# Designing an antibody Fv against a RelE/ParE family toxin

The target is a bacterial RelE/ParE family toxin from a type II toxin-antitoxin system.

Target sequence: MTPVRFLRDAQRELVETARYYERCSSGLGGSFLDEIARVVEFLSNHPEAGRPLGSGYRRLLAQRFPYALIYRVTDKGVICVAVAHARRDPGYWRRRNRRST

Starting design: VH: QVQLVQSGAEVKKPGSSVKVSCKASGGSVSIDGVSWVRQAPGQGLEWMGWINLLFGLSNYAQKFQGRVIITADESSNTAYMELNSLKSEDTAVYYCAKNHLLGFNLDGNTLYFALDIWGQGTMVTVSS VL: DIVLTQTPLSLPVSLGDQASISCRSSQSLVDSSGKTYFHWYLQKPGQSPKLLIYKVSNRASGVPDRFSGSGSGTDFTLKISRVEAEDLGVYFCSQIDNDSRITFGAGTKLELK

The predicted pose of the binder on its target:
Amino acid sequence: MTPVRFLRDAQRELVETARYYERCSSGLGGSFLDEIARVVEFLSNHPEAGRPLGSGYRRLLAQRFPYALIYRVTDKGVICVAVAHARRDPGYWRRRNRRST
Amino acid sequence: QVQLVQSGAEVKKPGSSVKVSCKASGGSVSIDGVSWVRQAPGQGLEWMGWINLLFGLSNYAQKFQGRVIITADESSNTAYMELNSLKSEDTAVYYCAKNHLLGFNLDGNTLYFALDIWGQGTMVTVSS
Amino acid sequence: DIVLTQTPLSLPVSLGDQASISCRSSQSLVDSSGKTYFHWYLQKPGQSPKLLIYKVSNRASGVPDRFSGSGSGTDFTLKISRVEAEDLGVYFCSQIDNDSRITFGAGTKLELK
């Protein structure tokens, strides 16, 4: 199984989104993170399952929330660069790969 | 699916330290977090602490505060528990377990979870 | 710390019996949002513990429906409608509190008569 890491900006998106859902309804933030953990587990077993986006990036949708993981596969594992709402402008995360993690 | 594999058994002298590793196969150790629980021979379960890298939070049982250090390394998908100043009463099987997150409070300082996947356990024997 | 008191500590049964295990908390386990994070674990002989029931009454994945949890406040019960050989072992109740601190009960050994 392939390890999955998150860039700091993607980690921030996870936490911010979980806190948003928890404000909407008690327990919903936990449900969101549970769904993301399920997607990450799937991705660790099937790193090339996501739709190619060009330049080595892939997109994998969550099933229970309107979010996707934007990631790339490296020789050291999967790097998730964004946890993006499905309606957010495509490509906003592309600037993130200029920095080392 | 996710599996936790711990480092092997250890025999230690009183006053020394032990560091047990817990490698997750699949998933991400930072999203769910990891707890450490021990069980002395013939005894029940005793929680030691947990870490969650995603929230940047950790907590230790009062009994172990100052003696236990729990860390995690996202790049190797591995958690660690180090117990210092070992005594004979620290002889136990040490388990890591995945924190299945169930909720958190609105200020974000409290996480609520269950321990859904456990490692095989690591026997640590402290003999005087 | 919240203390969990399990009764009985040993429960001898015959296969096919109903079994009931009680756990009493030293204080109410209702969190600030009205939720209760109370769980049951089973440790079979020579094995690691496994999650059985979470949040009072929810069965973990793969747990048969002969297991049911109930309770509120300070008093909680695990029931097994028809004990099978694979159910033998030590049952632990557990809670996580508003400081994310975990405690366990002392355990109940379910064993053959």
């Amino acid at each position: 199984m392939t390890p999955v890491r998150f860039l700091r900006d993607a980690q921030r998106e996870l936490v911010e989104t979980a806190r948003y859902y928890e404000r909407c309804s008690s327990g919903l933030g936990g449900s969101f993170l549970d769904e993301i953990a399920r997607v990450v587990e799937f991705l660790s077993n099937h790193p090339e399952a996501g739709r190619p986006l060009g330049s080595g990036y892939r997109r994998l949708l969550a099933q229970r929330f309107p979010y996707a993981l934007i990631y790339r596969v490296t020789d050291k594992g999967v790097i998730c660069v964004a946890v993006a709402h499905a309606r957010r402008d495509p490509g906003y995360w592309r600037r993130r790969n200029r920095r080392s993690t | 699916q996710v599996q936790l594999v711990q480092s092997g058994a250890e025999v230690k002298k009183p006053g020394s330290s032990v560091k047990v590793s817990c490698k997750a196969s699949g998933g991400s150790v930072s999203i769910d977090g990891v707890s450490w629980v021990r069980q002395a021979p013939g005894q029940g379960l005793e929680w030691m602490g947990w870490i969650n890298l995603l929230f940047g939070l950790s907590n230790y049982a009062q009994k172990f505060q100052g003696r236990v250090i729990i860390t995690a390394d996202e790049s190797s998908n591995t958690a660690y528990m180090e117990l210092n100043s070992l005594k004979s009463e620290d002889t136990a099987v040490y388990y890591c377990a995945k924190n299945h997150l169930l909720g958190f409070n609105l200020d974000g300082n409290t996480l609520y979870f269950a321990l859904d996947i456990w490692g095989q356990g690591t026997m640590v024997t402290v003999s005087s | 710390d919240i203390v969990l008191t399990q009764t009985p500590l040993s429960l001898p049964v015959s296969l096919g019996d109903q079994a009931s295990i009680s756990c009493r908390s030293s204080q109410s386990l209702v969190d600030s949002s009205g939720k209760t994070y109370f769980h049951w674990y089973l440790q079979k002989p020579g094995q690691s513990p496994k999650l059985l029931i979470y949040k009072v009454s929810n069965r973990a994945s793969g747990v048969p429906d002969r297991f049911s949890g109930s309770g509120s406040g300070t008093d909680f019960t695990l029931k097994i409608s028809r004990v099978e050989a694979e159910d033998l072992g030590v049952y632990f109740c557990s809670q996580i509190d508003n400081d994310s601190r975990i405690t366990f009960g002392a355990g109940t050994k379910l064993e053959l008569k």

All structures and outcomes here are computed predictions, untested by experiment.

## The heavy loops and the target's helices

Step 1. With each chain numbered sequentially, what do heavy L54Y, L101M and G108P do to the starting design?

Prediction: Computed binding goes down sharply, so the starting design remains the template, the best design so far. Heavy Leu54 originally nestles among target Gln11, Leu14, Val15 and Leu33, heavy Leu101 also meets that Leu33, and heavy Gly108 grazes target Arg19. The variant cannot be placed reliably. Tyrosine may crowd the hydrophobic patch, or proline may distort the loop.

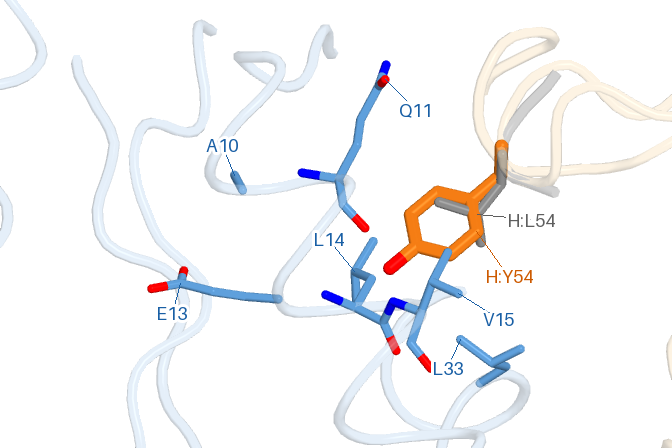
Heavy L54Y laid onto the template's pose near target Gln11, Leu14, Val15 and Leu33, with the old side chain gray, the new one orange and target residues blue. Only one of the repeated predictions is pictured each time, with dashes for its possible hydrogen bonds; only those that persist from model to model count as bonds in the text.

Step 2. How does heavy H100K fare together with light I96L and I102L?

Prediction: The design is predicted to bind better and becomes the template. Heavy His100 only brushes target Asp34, whereas the longer, positively charged lysine forms a salt bridge with it. Heavy Phe55 also gains contact with target Val15. Neither light position engages the target steadily before or after. The charge pair is a plausible cause, though it is not tested alone.

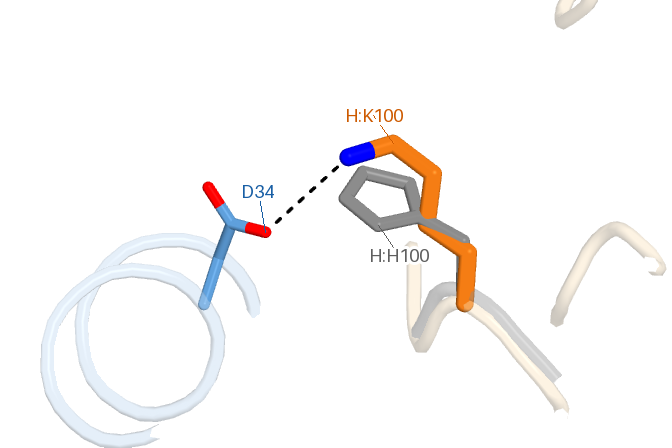
Heavy H100K beside target Asp34.

Step 3. What follows from heavy L53P, G103Y and N109S?

Prediction: Predicted affinity rises, and all three edits join the template. Heavy Gly103 hardly reaches target Gly30, but tyrosine lies against target Glu22 and Ser26, and light Lys35 gains a hydrogen bond to that serine. This added contact may outweigh what heavy Val2 loses at target Glu41 and heavy Asp107 at target Arg19. Heavy positions 53 and 109 make no lasting contact in either form, though they could influence loop shape.

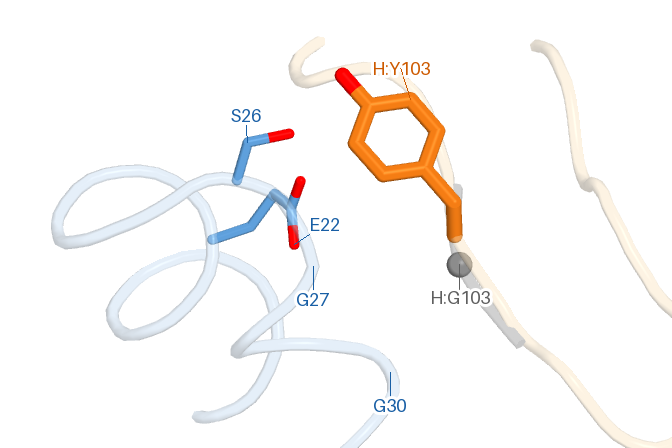
Heavy G103Y with target Glu22, Ser26, Gly27 and Gly30.

Step 4. What does heavy A114I do on its own?

Prediction: It is predicted to stabilize the complex and is carried into the template. Neither alanine nor isoleucine holds a contact with the target, while heavy Tyr103 trades target Glu22 for Gly27. The contacts do not readily explain the gain. Perhaps the larger hydrophobic side chain supports heavy CDR3 from within the antibody.

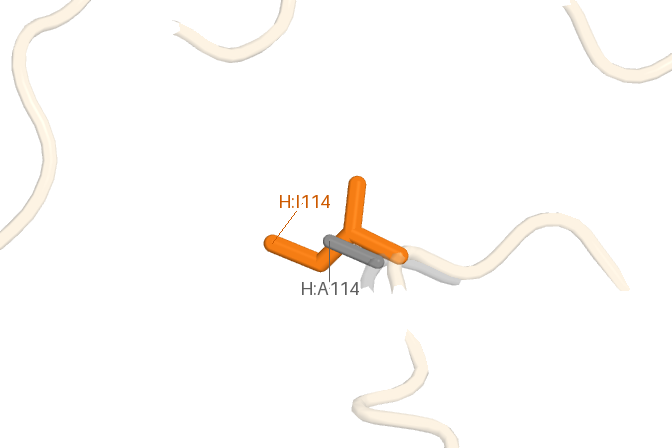
Heavy A114I, with no target residue close enough to draw.

Step 5. How does the complex respond to heavy K100Q, F104M and G108E?

Prediction: The variant is far inferior by the score, and the template stays. Heavy Phe104 spans target Ala18, Arg19, Glu22 and Gly29, of which methionine keeps only Glu22 and Gly29. Heavy Lys100 by now just grazes target Asp34, and glutamine makes a hydrogen bond there. Heavy Glu108 finds no steady partner, although the glycine it replaces sits near target Arg19. Losing the broad aromatic ring may be the main cost, but heavy Ser28 and Ser30 also let go of target Val4 and Phe6.

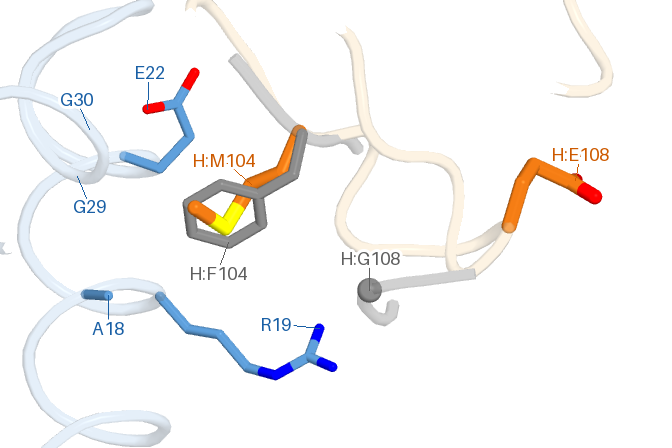
Heavy F104M and G108E near target Ala18, Arg19, Glu22 and Gly29.

## Heavy CDR1 and CDR3

Step 6. What happens with heavy I31W, Y103H and F104H?

Prediction: Predicted affinity falls steeply, and the edits are dropped. In the template, heavy Ile31 rests on target Phe6 and Leu14, heavy Tyr103 on target Ser26 and Gly27, and heavy Phe104 on the surface around target Ala18. No dependable pose emerges for the variant. Tryptophan may be too bulky, and the smaller, more polar histidines may cover their patches poorly.

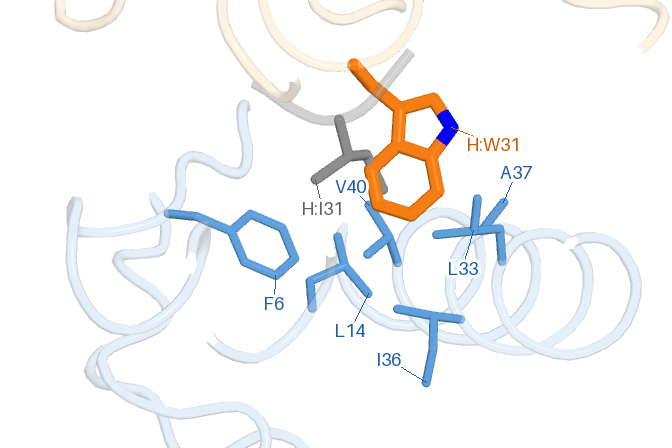
Heavy I31W among target Phe6, Leu14, Leu33, Ile36 and Val40.

Step 7. Where do heavy S30T and Y103P, with light L96I, take the design?

Prediction: They are predicted to destabilize the complex greatly and are not kept. Heavy Ser30 normally touches target Phe6 while its backbone hydrogen-bonds to target Gln11, and light Leu96 has no steady partner. The new contacts are too uncertain to read. Proline at heavy 103 removes the ring covering the target's loop and restricts the backbone, making it a reasonable suspect.

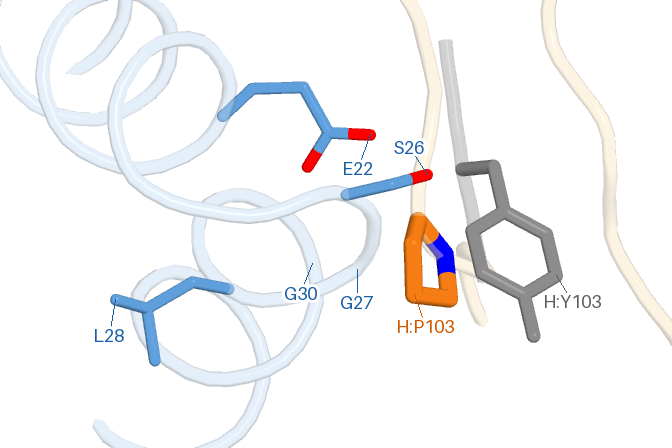
Heavy Y103P laid onto the template's pose near target Glu22, Ser26 and Gly27.

Step 8. What is the effect of heavy S30P, L102W and D107N?

Prediction: The design is predicted to bind much worse, leaving the template unchanged. Heavy Leu102 skims target Gly27 and Gly30 beforehand, and heavy Asp107 skims target Arg19. With no trustworthy pose afterward, explanations are tentative. Proline lacks an amide hydrogen and could disturb the backbone bond from heavy Ser30 to target Gln11, while tryptophan may not fit beside the target's glycines.

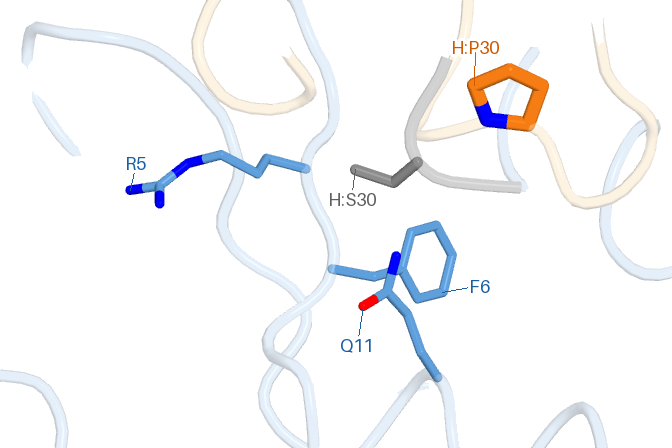
Heavy S30P laid onto the template's pose beside target Arg5, Phe6 and Gln11.

## Heavy CDR2 and the CDR1 loops

Step 9. How do heavy L54M, K100R and D107N compare with the template?

Prediction: By the score they are far inferior, so they are set aside. Methionine keeps heavy Leu54's contacts with target Gln11, Leu14 and Val15 but misses Leu33. Heavy positions 100 and 107 remain only marginally in touch with target Asp34 and Arg19. Elsewhere, heavy Ser28, Ser30 and Leu106 lose target Val4, Phe6 and Glu22, respectively. Even chemically mild edits seem able to loosen distant contacts.

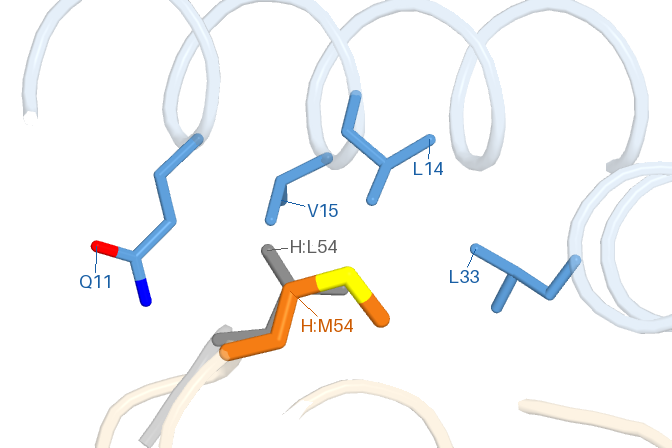
Heavy L54M with target Gln11, Leu14, Val15 and Leu33.

Step 10. What comes of light K35N alone?

Prediction: Computed binding goes down a long way, and the template keeps its lysine. Light Lys35 hydrogen-bonds to target Ser26, whereas asparagine, probably too short, makes no stable contact. Heavy Tyr103 loses its hold on the same serine, suggesting that the two chains secure this target loop together.

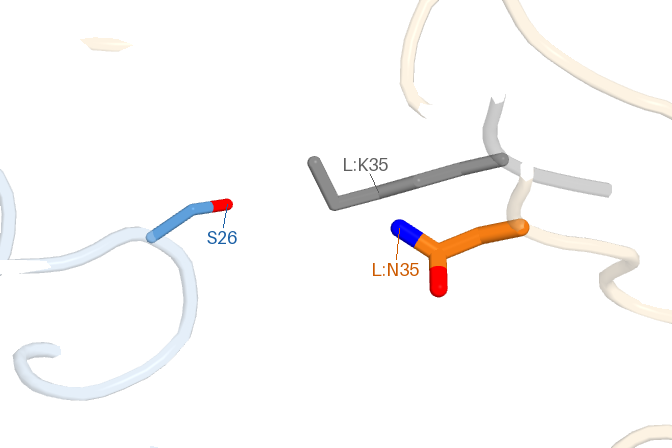
Light K35N beside target Ser26.

Step 11. What do heavy S28R, F55E and F104Y bring?

Prediction: There is a large fall in predicted affinity, and none is retained. In the template, heavy Ser28 hydrogen-bonds to the backbone of target Val4, heavy Phe55 leans on target Leu33, and heavy Phe104 lies between target Ala18 and Gly29. The variant's position is unresolved. A charge beside leucine, a long arginine or an extra ring hydroxyl could each be responsible.

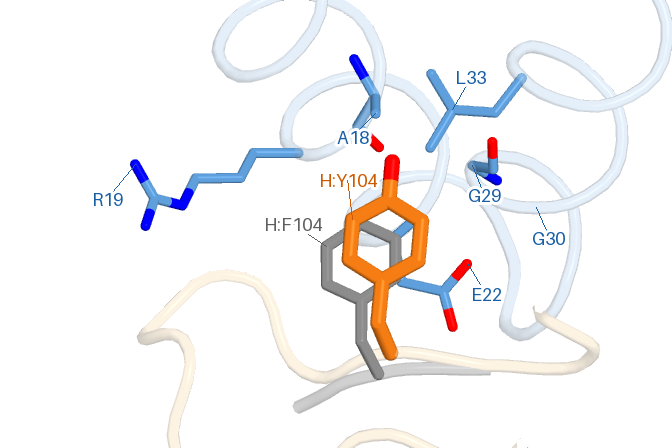
Heavy F104Y laid onto the template's pose near target Ala18, Arg19, Glu22 and Gly29.

Step 12. How does heavy L54I behave by itself?

Prediction: It is predicted to destabilize the complex strongly, so leucine stays. Isoleucine still meets target Gln11, Leu14 and Val15 but, like methionine, loses Leu33. Heavy Ile31 picks up that residue, and heavy Glu74 gains target Arg5 and Phe6, yet heavy Val2, Ser28 and Ser30 lose target Glu41, Val4 and Phe6. Leucine and isoleucine differ only in branching, so shape appears to matter here beyond hydrophobicity.

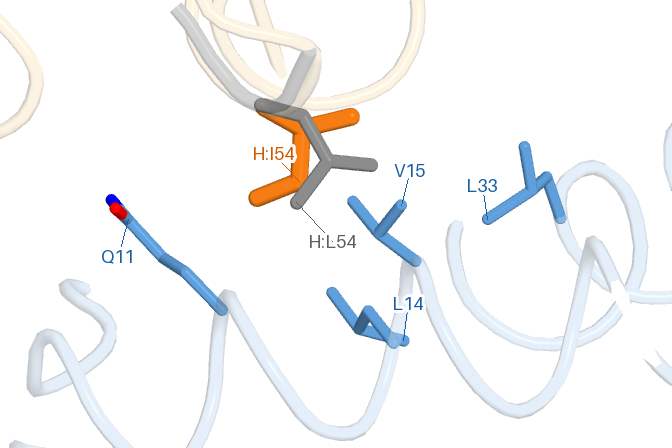
Heavy L54I with target Gln11, Leu14, Val15 and Leu33.

## The target surface around Phe6 and Arg19

Step 13. What results from heavy I31L, L106Y and D107E?

Prediction: This design is predicted to bind far worse and is discarded. The pose shifts. Heavy position 31 gives up target Phe6 and Leu14 for a faint touch on Leu33, and heavy 106 leaves target Glu22 and Arg23 to graze Phe6. Heavy 107 loses its slight contact with target Arg19. The original side chains may help seat the antibody, though their roles cannot be separated here.

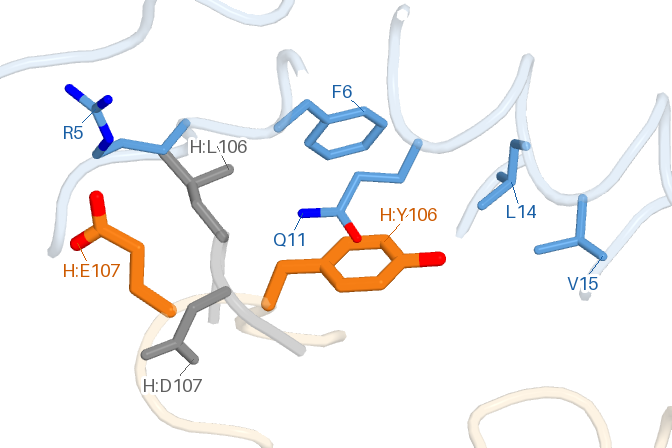
Heavy L106Y and D107E, with the old binder laid onto the new pose, near target Arg5, Phe6, Gln11 and Val15.

Step 14. How does the design fare with heavy S28R, I31T and G108Q?

Prediction: Computed binding goes down heavily, and the template stands. The edited residues originally meet target Val4, the Phe6 and Leu14 patch and, faintly, Arg19. The variant has no reliable placement. Threonine would offer that patch less hydrophobic surface, and arginine may be hard to accommodate where serine approaches the target's strand.

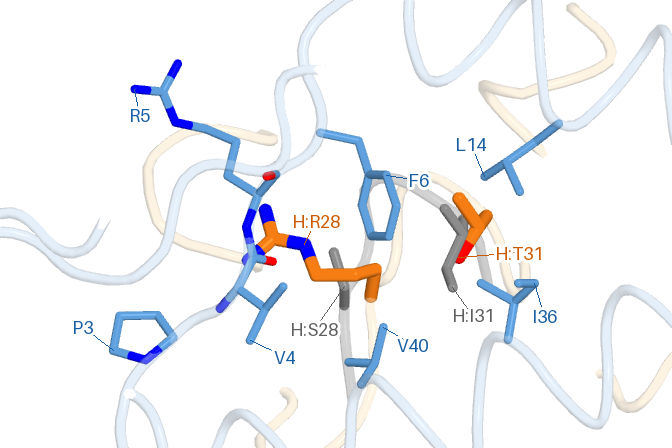
Heavy S28R and I31T laid onto the template's pose near target Val4, Phe6 and Leu14.

Step 15. What changes with heavy L54W, L102Q and G108E?

Prediction: Predicted affinity falls far, and the edits are left out. In a shifted pose, heavy Trp54 keeps target Gln11 and Leu14 but exchanges Val15 and Leu33 for Phe6. Heavy Ser30 and Ile31 both lose that phenylalanine, so the large ring may displace them. Heavy position 102 now brushes target Gly27 but not Gly30, and heavy Glu108 again forms no pair with target Arg19.

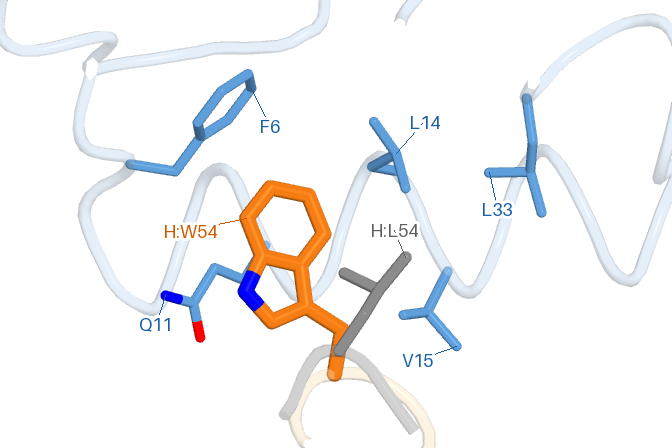
Heavy L54W among target Phe6, Gln11, Leu14, Val15 and Leu33.

Step 16. What do heavy L106Y, D107N and G108S do together?

Prediction: The variant is much inferior by the score and is not adopted. Heavy Leu106 lies along target Glu22 and Arg23, whereas tyrosine takes Arg19 and Glu22. Heavy 107 and 108 lose their faint contact with target Arg19. Heavy Gly27 gains backbone hydrogen bonds to target Val4 and Ser44, but heavy Val2, Ser30 and Tyr103 lose target Glu41, Phe6 and Ser26. The new contacts apparently do not repay those losses.

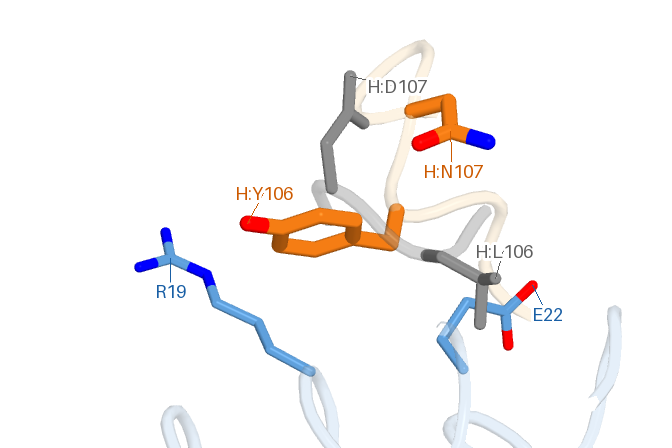
Heavy L106Y and D107N, with the old binder laid onto the new pose, beside target Arg19 and Glu22.

## The whole interface

The best design is the template from step 4, carrying heavy L53P, H100K, G103Y, N109S and A114I with light I96L and I102L. It is predicted to bind far better than the start, with a confidently modelled interface.

Final design: VH: QVQLVQSGAEVKKPGSSVKVSCKASGGSVSIDGVSWVRQAPGQGLEWMGWINPLFGLSNYAQKFQGRVIITADESSNTAYMELNSLKSEDTAVYYCAKNKLLYFNLDGSTLYFILDIWGQGTMVTVSS VL: DIVLTQTPLSLPVSLGDQASISCRSSQSLVDSSGKTYFHWYLQKPGQSPKLLIYKVSNRASGVPDRFSGSGSGTDFTLKISRVEAEDLGVYFCSQLDNDSRLTFGAGTKLELK

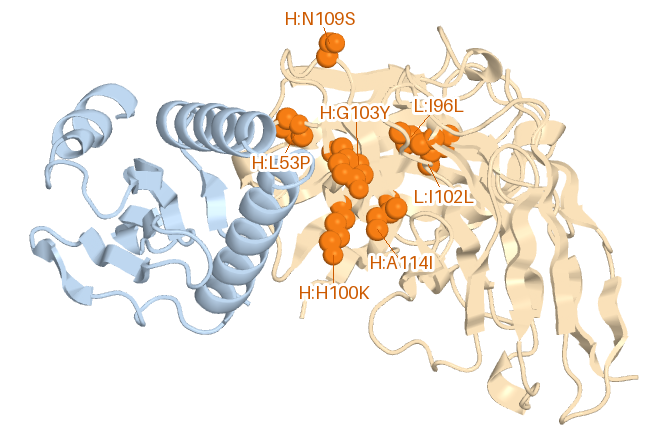
The final complex, with the target pale blue, the binder pale orange and side chains that differ from the start as orange spheres.

The predictions favor closely fitting hydrophobic side chains over target Phe6, Leu14, Val15 and Leu33: isoleucine at heavy 31, leucine at heavy 54 and phenylalanine at heavy 55. The case is clearest at heavy 54, where even isoleucine is costly. Along target Ala18 to Arg23 they favor heavy Phe104 and Leu106, and beside the target's strand the small heavy Ser28 and Ser30, though these preferences rest on combined edits. The heavy framework adds hydrogen bonds from Glu74 to target Gln11 and from its N-terminal backbone to target Glu41.

At the target's Ser26 loop, the predictions favor an aromatic ring, heavy Tyr103, alongside a long hydrogen-bond donor, light Lys35. They also favor heavy Ile114 away from the target, and possibly heavy Lys100 near target Asp34. They argue against shortening light Lys35 and, less directly, against adding bulk or polarity over the hydrophobic patch, placing proline at heavy 30 or 103, or replacing heavy Asp107 or Gly108.